Substitutions in a nanobody directed at a Methylobacterium BON domain-containing protein

The target was a BON domain-containing protein from an unclassified Methylobacterium, possibly a single domain of it: MAKNSSGSRGKTNPEIEPAYRALVLGKDGSLVGSVRLDSRNDEEACARAKALVDGHAIELWQGVRFIEHFPMGD

The starting nanobody, numbered sequentially like the target, was: QVQLVESGGGLVRPGGSLRLSCAASGSTVSDYAMGWYRQAPGKQRELVARIDNDDRPNYADSVKGRFTISRDNAKNAVYLQMNSLKPEDTAVYYCNAVDVDEDYGMYWGQGTQVTVSS

Folding the sequences together gives this model.
Amino acid sequence: MAKNSSGSRGKTNPEIEPAYRALVLGKDGSLVGSVRLDSRNDEEACARAKALVDGHAIELWQGVRFIEHFPMGD
Amino acid sequence: QVQLVESGGGLVRPGGSLRLSCAASGSTVSDYAMGWYRQAPGKQRELVARIDNDDRPNYADSVKGRFTISRDNAKNAVYLQMNSLKPEDTAVYYCNAVDVDEDYGMYWGQGTQVTVSS
Repeated sequence: MAKNSSGSRGKTNPEIEPAYRALVLGKDGSLVGSVRLDSRNDEEACARAKALVDGHAIELWQGVRFIEHFPMGD
Repeated sequence: QVQLVESGGGLVRPGGSLRLSCAASGSTVSDYAMGWYRQAPGKQRELVARIDNDDRPNYADSVKGRFTISRDNAKNAVYLQMNSLKPEDTAVYYCNAVDVDEDYGMYWGQGTQVTVSS
């Protein structure tokens, strides 16, 4: 496995940013799933999260940082 | 583990104000990202406001400039100040807690009805 995989844990380096995560929400707000995003920045992560909106709203996070809620269209 | 109870809903005329409260028990609100969602009949539940663990607020576009979320750790509570209310704000409002350290586990209150009508 490449160095990127082992480094993604970041357990010995406090400067490593947490991975982006897209929370997949049901119509009642229930968490039906989540997707880790290997994105380099907020713009890329937002684009990836928007592409996941397909019958479910998405909440985009990075660790404790809430970034954006993407509602389901109509 | 954490229990959330909303209050402060009611009937108000357009242009009016309401303050919603969310009392937490079983855990401290400082351990969670806190938020308010709302759901109107026949619609999906939507995020209204969130305040993360670093006290950064975020708002839905439809409420920016009218609603304010705040956290009071001493009272173990979260609030939503709702000004300039419109009929489209009519919904059941739910308090939400997200435990980032527990794989984003979500906790919900039972909701409080807000009705904005002439």

All structures and binding outcomes described here were computed, and none rests on an experimental measurement.

The first candidate carried A33S in CDR1, where the alanine had packed against target W61. The substitution was predicted to enhance binding and was retained. Serine still lay against W61, while framework Q44 gained a hydrogen bond to the backbone of target L25 and binder R50 lost its salt bridge to target E59. Serine adds polarity with little bulk, but these contacts did not clearly explain the gain.

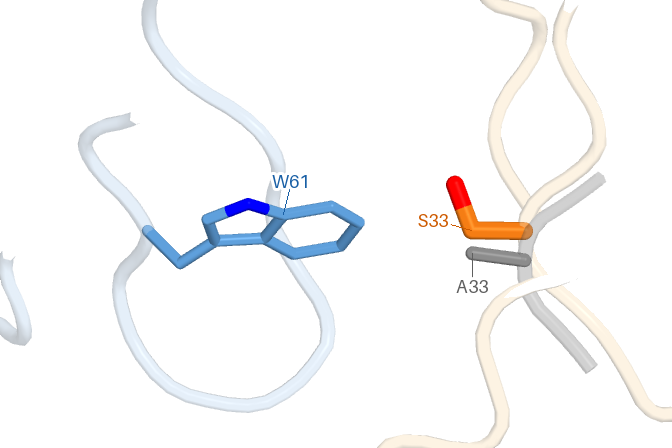
A33S beside target W61, with the old side chain in gray, the new one in orange and target residues in blue. Throughout, dashed lines are the polar contacts of just the one model drawn; the discussion ignores those that don't recur across predictions.

N53L replaced a CDR2 asparagine that made no stable contact in the best design so far. It left the modelled interaction essentially unchanged and was not kept. The leucine reached target V64, but this hydrophobic contact apparently added little.

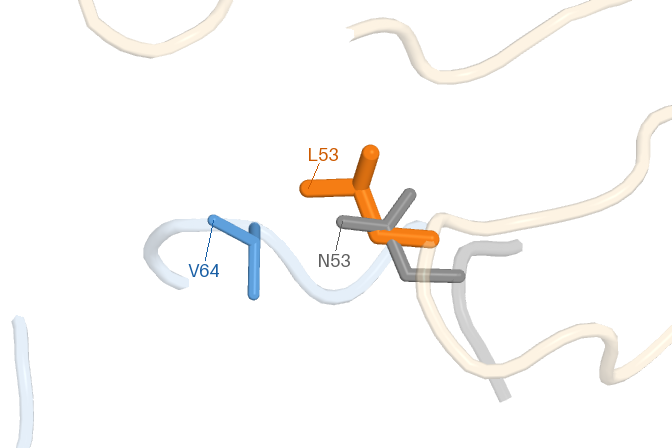
N53L shown with target V64.

S33M/V98Y changed two residues, in CDR1 and CDR3, that both rested on target W61. For predicted binding, the pair was severely detrimental. No reliable bound arrangement was obtained, so new contacts could not be assigned. Two larger side chains may have crowded the tryptophan, although their effects were not separated.

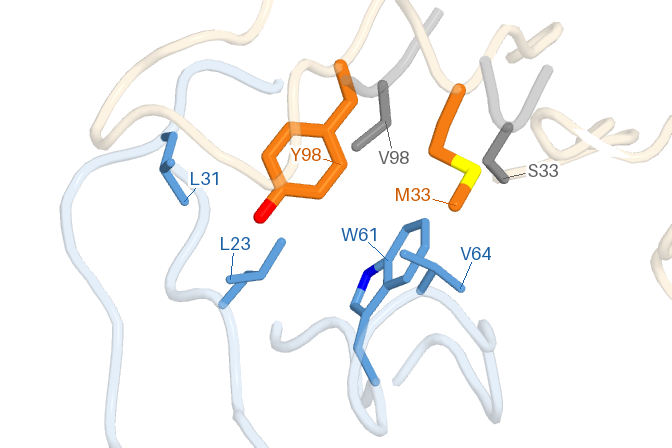
S33M/V98Y with target L23, L31, W61 and V64.

In N58V/V100L/Y104W, the CDR2 asparagine had touched target F66, and the CDR3 valine target W61, G63 and V64. Y104, also in CDR3, had packed against target R21, L23 and W61 and hydrogen-bonded to the G63 backbone. This variant was predicted to perform far worse than the best design so far. V58 kept its contact, but L100 lost G63, and W104 retained the packing without the hydrogen bond. Binder D103 also lost its salt bridge to target R21. The bulkier CDR3 residues may have fitted poorly, though no single substitution could be blamed.

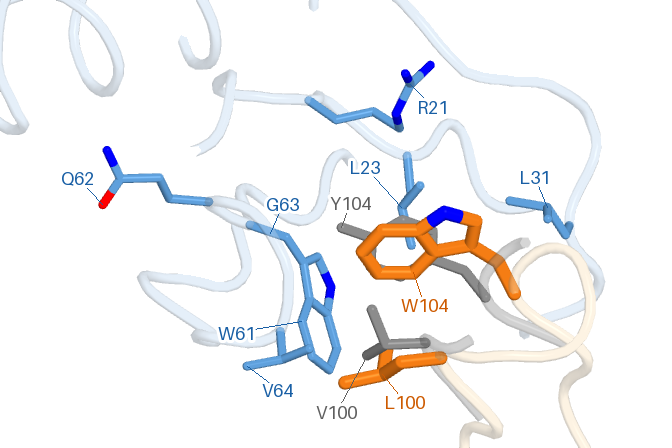
V100L and Y104W with target R21, L23, W61, G63 and V64.

S33Y/D103N altered the serine against target W61 and the CDR3 aspartate paired with target R21. Computed affinity declined steeply. Y33 touched W61 and V64, the neutral N103 only grazed target L31, and binder V100 lost contact with target G63. Either the lost charge or displacement of CDR3 by the large ring could have contributed.

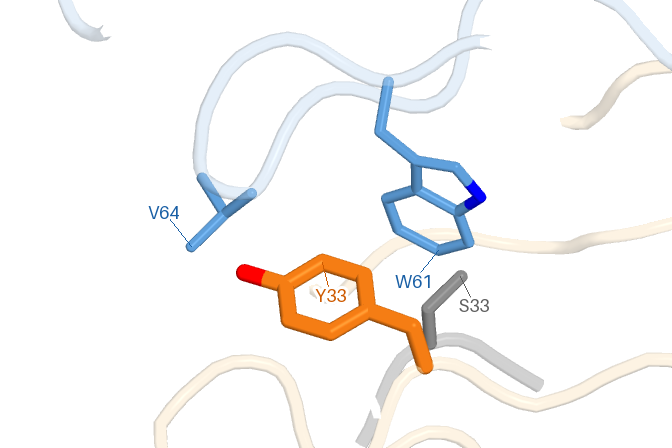
S33Y with target W61 and V64.

S33T/V98T placed threonine at two positions that packed on target W61. The prediction pointed to a large loss in affinity. Both threonines still touched W61, so the contacts offered no explanation. Plausibly, branching at 33 was awkward, or a hydroxyl at 98 suited the aromatic surface less well than the methyl it replaced.

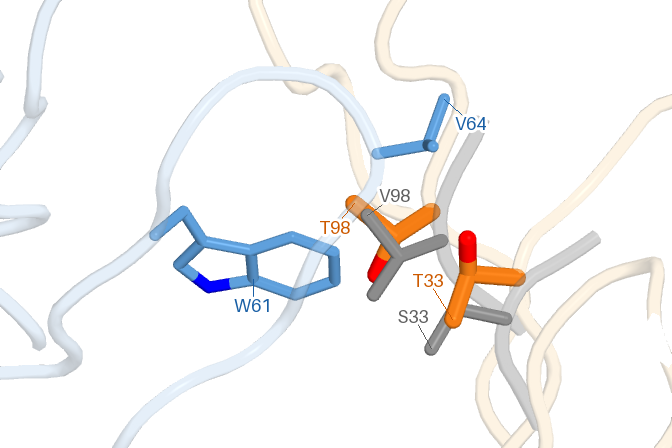
S33T/V98T with target W61 and V64.

D54L/P57L changed two CDR2 residues, neither in lasting contact with the target. The pair was predicted to enhance binding and was carried forward alongside A33S. L54 packed against target V64, whereas L57 stayed out of contact. Binder N53 and R56 now also touched target V64 and R65, respectively. Exchanging a carboxylate for a hydrophobic group near V64 was a plausible benefit, but removing the proline may also have let the loop settle differently.

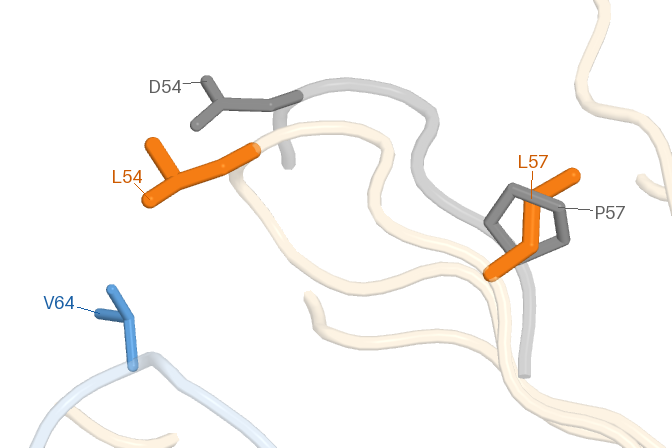
D54L/P57L near target V64, with the old binder superimposed on the new pose.

R50M/E102T replaced a CDR2 arginine lying against target W61 and F66 and a CDR3 glutamate that brushed target N4 and S5. Together they greatly weakened the modelled interaction. M50 kept both aromatic contacts, and T102 had no stable partner. Arginine can interact with aromatic rings through its positive charge, and losing that charge near target E59 may have mattered, although E102T remained a possible cause.

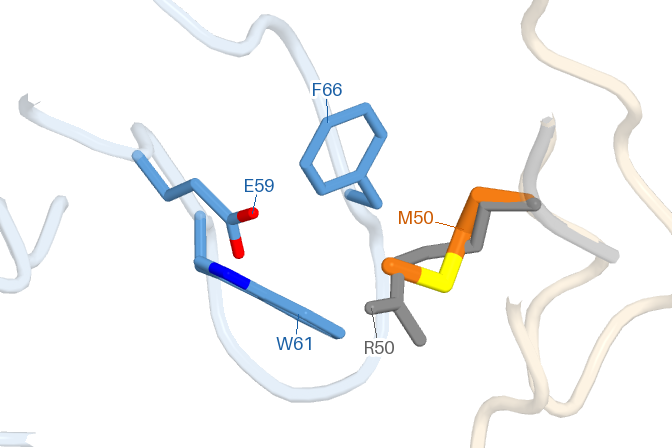
R50M with target E59, W61 and F66.

Y104Q by itself replaced the tyrosine that packed on target R21, L23 and W61 and bonded to the G63 backbone. For predicted binding, it was strongly detrimental. Glutamine made only glancing contacts with target R21, L23, L31 and G63. Binder N53 and L54 also lost target V64, and V100 lost target W61. The tyrosine therefore appeared to anchor CDR3 and steady the neighboring contacts, which a flexible amide could not do.

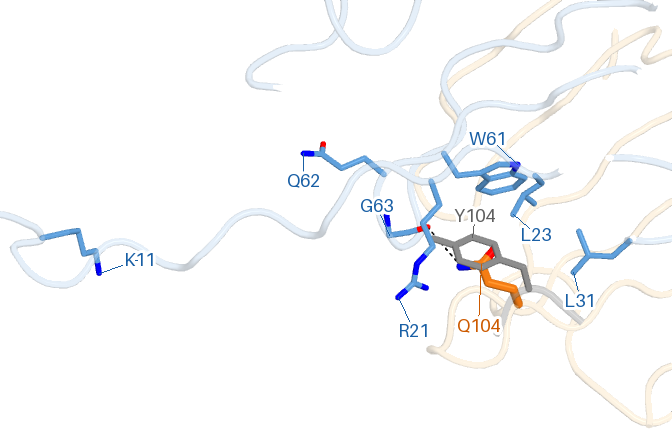
Y104Q with target R21, L23, L31, W61 and G63.

D31F/N53M/L54Y changed a CDR1 aspartate with no stable contact and two CDR2 residues on target V64. The variant was predicted to perform on par with the best design so far and was set aside. M53 and Y54 both still met V64, F31 found no partner, and binder V100 lost target G63. This part of CDR2 seemed to tolerate larger side chains without profiting from them.

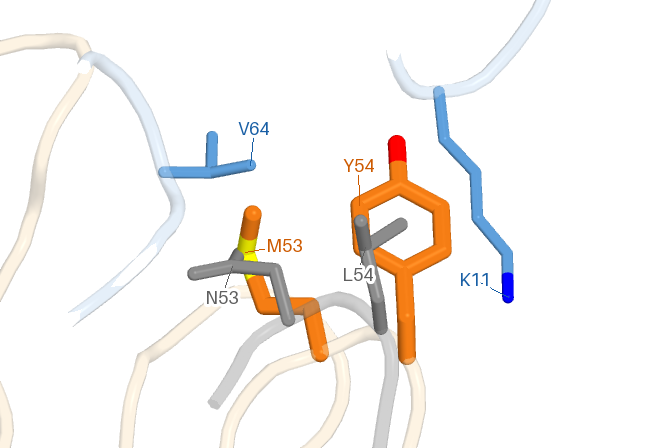
N53M and L54Y with target K11 and V64.

D31I/S33A/E102R restored alanine against target W61 and replaced two acidic residues, of which D31 had no stable contact and E102 barely reached target N4 and S5. Computed affinity fell sharply. A33 still touched W61, while I31 and R102 had no steady partners. The salt bridge from binder R50 to target E59 returned, but that from D103 to target R21 disappeared. Reversing the earlier A33S gain probably contributed, and the more positive charge may have as well.

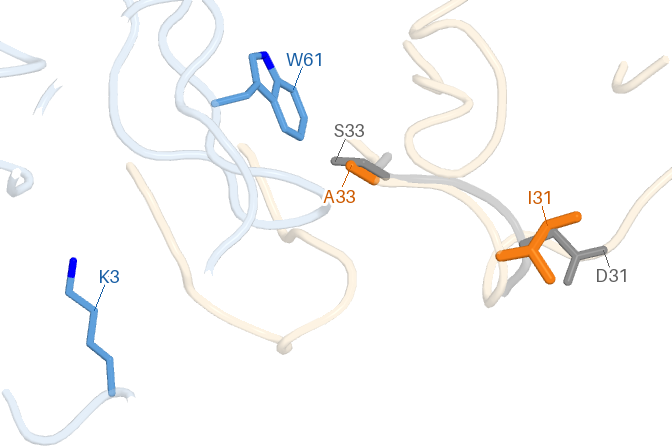
D31I and S33A with target K3 and W61.

R56S/D103E/G105R changed a CDR2 arginine lying against the like-charged target R65, the aspartate paired with target R21, and a CDR3 glycine without stable contacts. The prediction indicated a gain in affinity, and all three substitutions were retained. Neither S56 nor R105 steadily touched the target, and E103 merely skimmed target L31. Relief of repulsion with R65 was a plausible reason, although it was not isolated. The R21 salt bridge was evidently dispensable here, which made its loss a less convincing explanation for earlier declines.

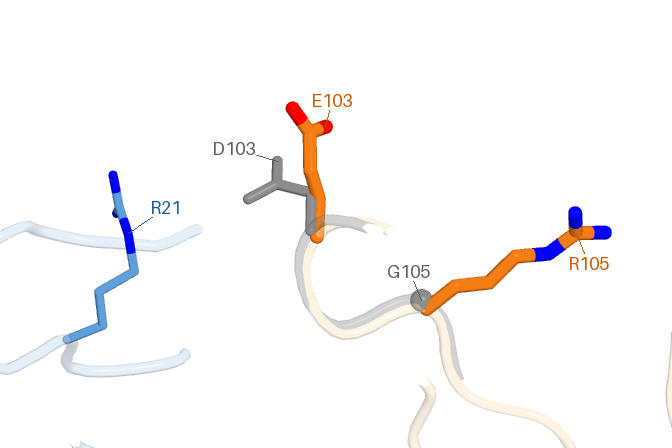
D103E and G105R with target R21.

N53F/Y104L replaced the asparagine on target V64 and the tyrosine spanning target R21, L23, W61 and G63. The pair was predicted to reduce binding. F53 stayed on V64, while L104 kept R21 and W61 but lost L23 and the backbone hydrogen bond. Binder D52 lost a hydrogen bond to the backbone of target F66, and L54 lost its packing. Since position 53 had tolerated other replacements, the shorter side chain at 104, lacking both ring and hydroxyl, was the likelier cause.

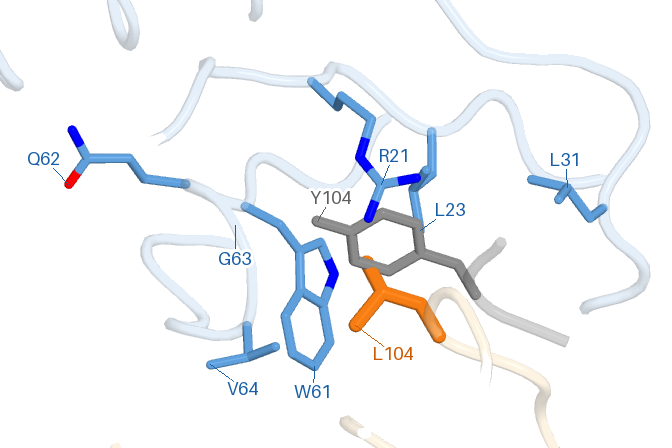
Y104L with target R21, L23, W61 and G63.

In L54M/V100L/Y104N, the leucine had covered target V64 and R65, the valine target W61, G63 and V64, and the tyrosine target R21, L23, W61 and G63. The combination markedly weakened the modelled interaction. M54 lost contact, and L100 kept only V64. N104 touched L23 and hydrogen-bonded to R21 and the G63 backbone, but no longer reached W61. Hydrogen bonds apparently could not compensate for the packing lost across the three positions.

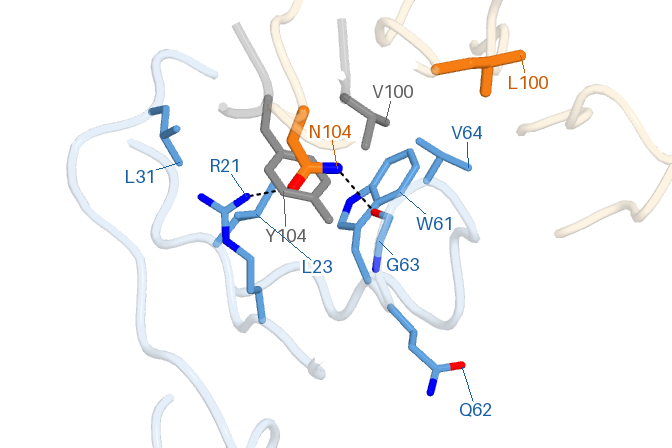
V100L and Y104N with target R21, L23, W61, G63 and V64.

D52S shortened a CDR2 aspartate that packed against target F66 and hydrogen-bonded to its backbone. For predicted binding, this was detrimental. Serine made no stable contact, while binder N53 lost target V64 and L54 lost target R65. The carboxylate probably held this loop against the edge of the target strand, beyond the reach of serine.

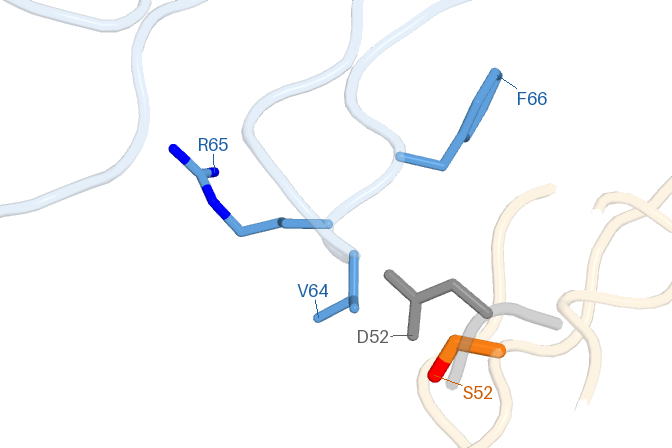
D52S with target V64, R65 and F66.

S33G/R50H/E103L changed the serine on target W61, the arginine on target W61 and F66, and the glutamate grazing target L31. The variant was predicted to perform far worse than the best design so far. G33 scarcely touched W61, H50 kept both aromatic contacts, and L103 remained peripheral. Framework Q44 lost its hydrogen bond to the backbone of target L25. Thinner packing on W61 and the largely neutral histidine were both possible causes.

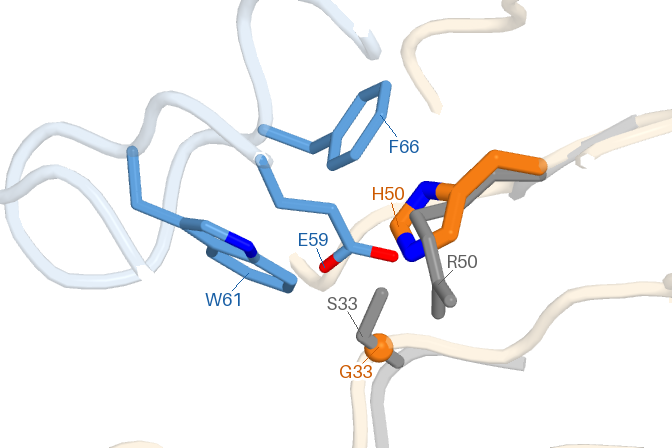
S33G and R50H with target E59, W61 and F66.

N53V replaced the asparagine against target V64 with a branched hydrophobic residue. Computed affinity showed no real departure from the best design so far, and it was not adopted. Valine kept the same contact, again suggesting that this position was permissive.

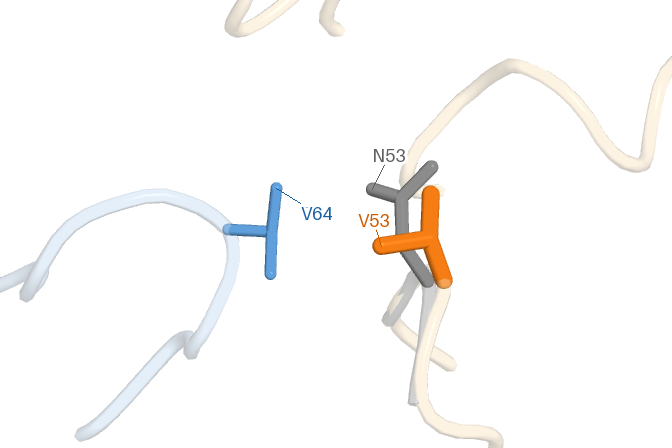
N53V shown with target V64.

The best design overall combined A33S/D54L/R56S/P57L/D103E/G105R. It had a confidently modelled interface and was predicted to bind far better than the starting nanobody. Its sequence was: QVQLVESGGGLVRPGGSLRLSCAASGSTVSDYSMGWYRQAPGKQRELVARIDNLDSLNYADSVKGRFTISRDNAKNAVYLQMNSLKPEDTAVYYCNAVDVDEEYRMYWGQGTQVTVSS

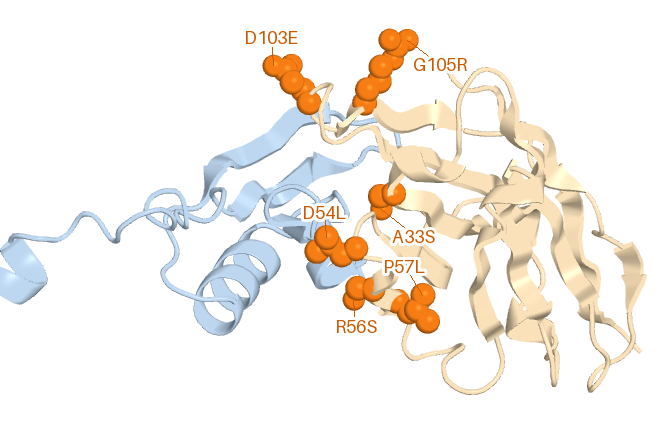
The final complex, with the target in pale blue, the binder in pale orange and side chains that differ from the start as orange spheres.

The predictions favored a binder that closely surrounded target W61 with S33, R50, V98, V100 and Y104. The clearest preference was for tyrosine at 104, whose ring packed on target R21, L23 and W61 while the residue also bonded to the G63 backbone. Serine was preferred to alanine at 33. Valines at 98 and 100 and arginine at 50 appeared worth keeping, although they were only changed in combination with other residues.

Along target V64 to F66, the predictions favored aspartate at binder position 52, a hydrophobic or aromatic residue at 54 and, less certainly, no positive charge at 56, while position 53 accepted varied side chains. Framework Y37, Q39, Q44, R45 and L47 supplied hydrogen bonds, mostly to the target backbone, but were never varied. The changes to avoid, on these predictions, were replacing Y104, shortening D52 to serine, and adding bulk or removing packing around target W61.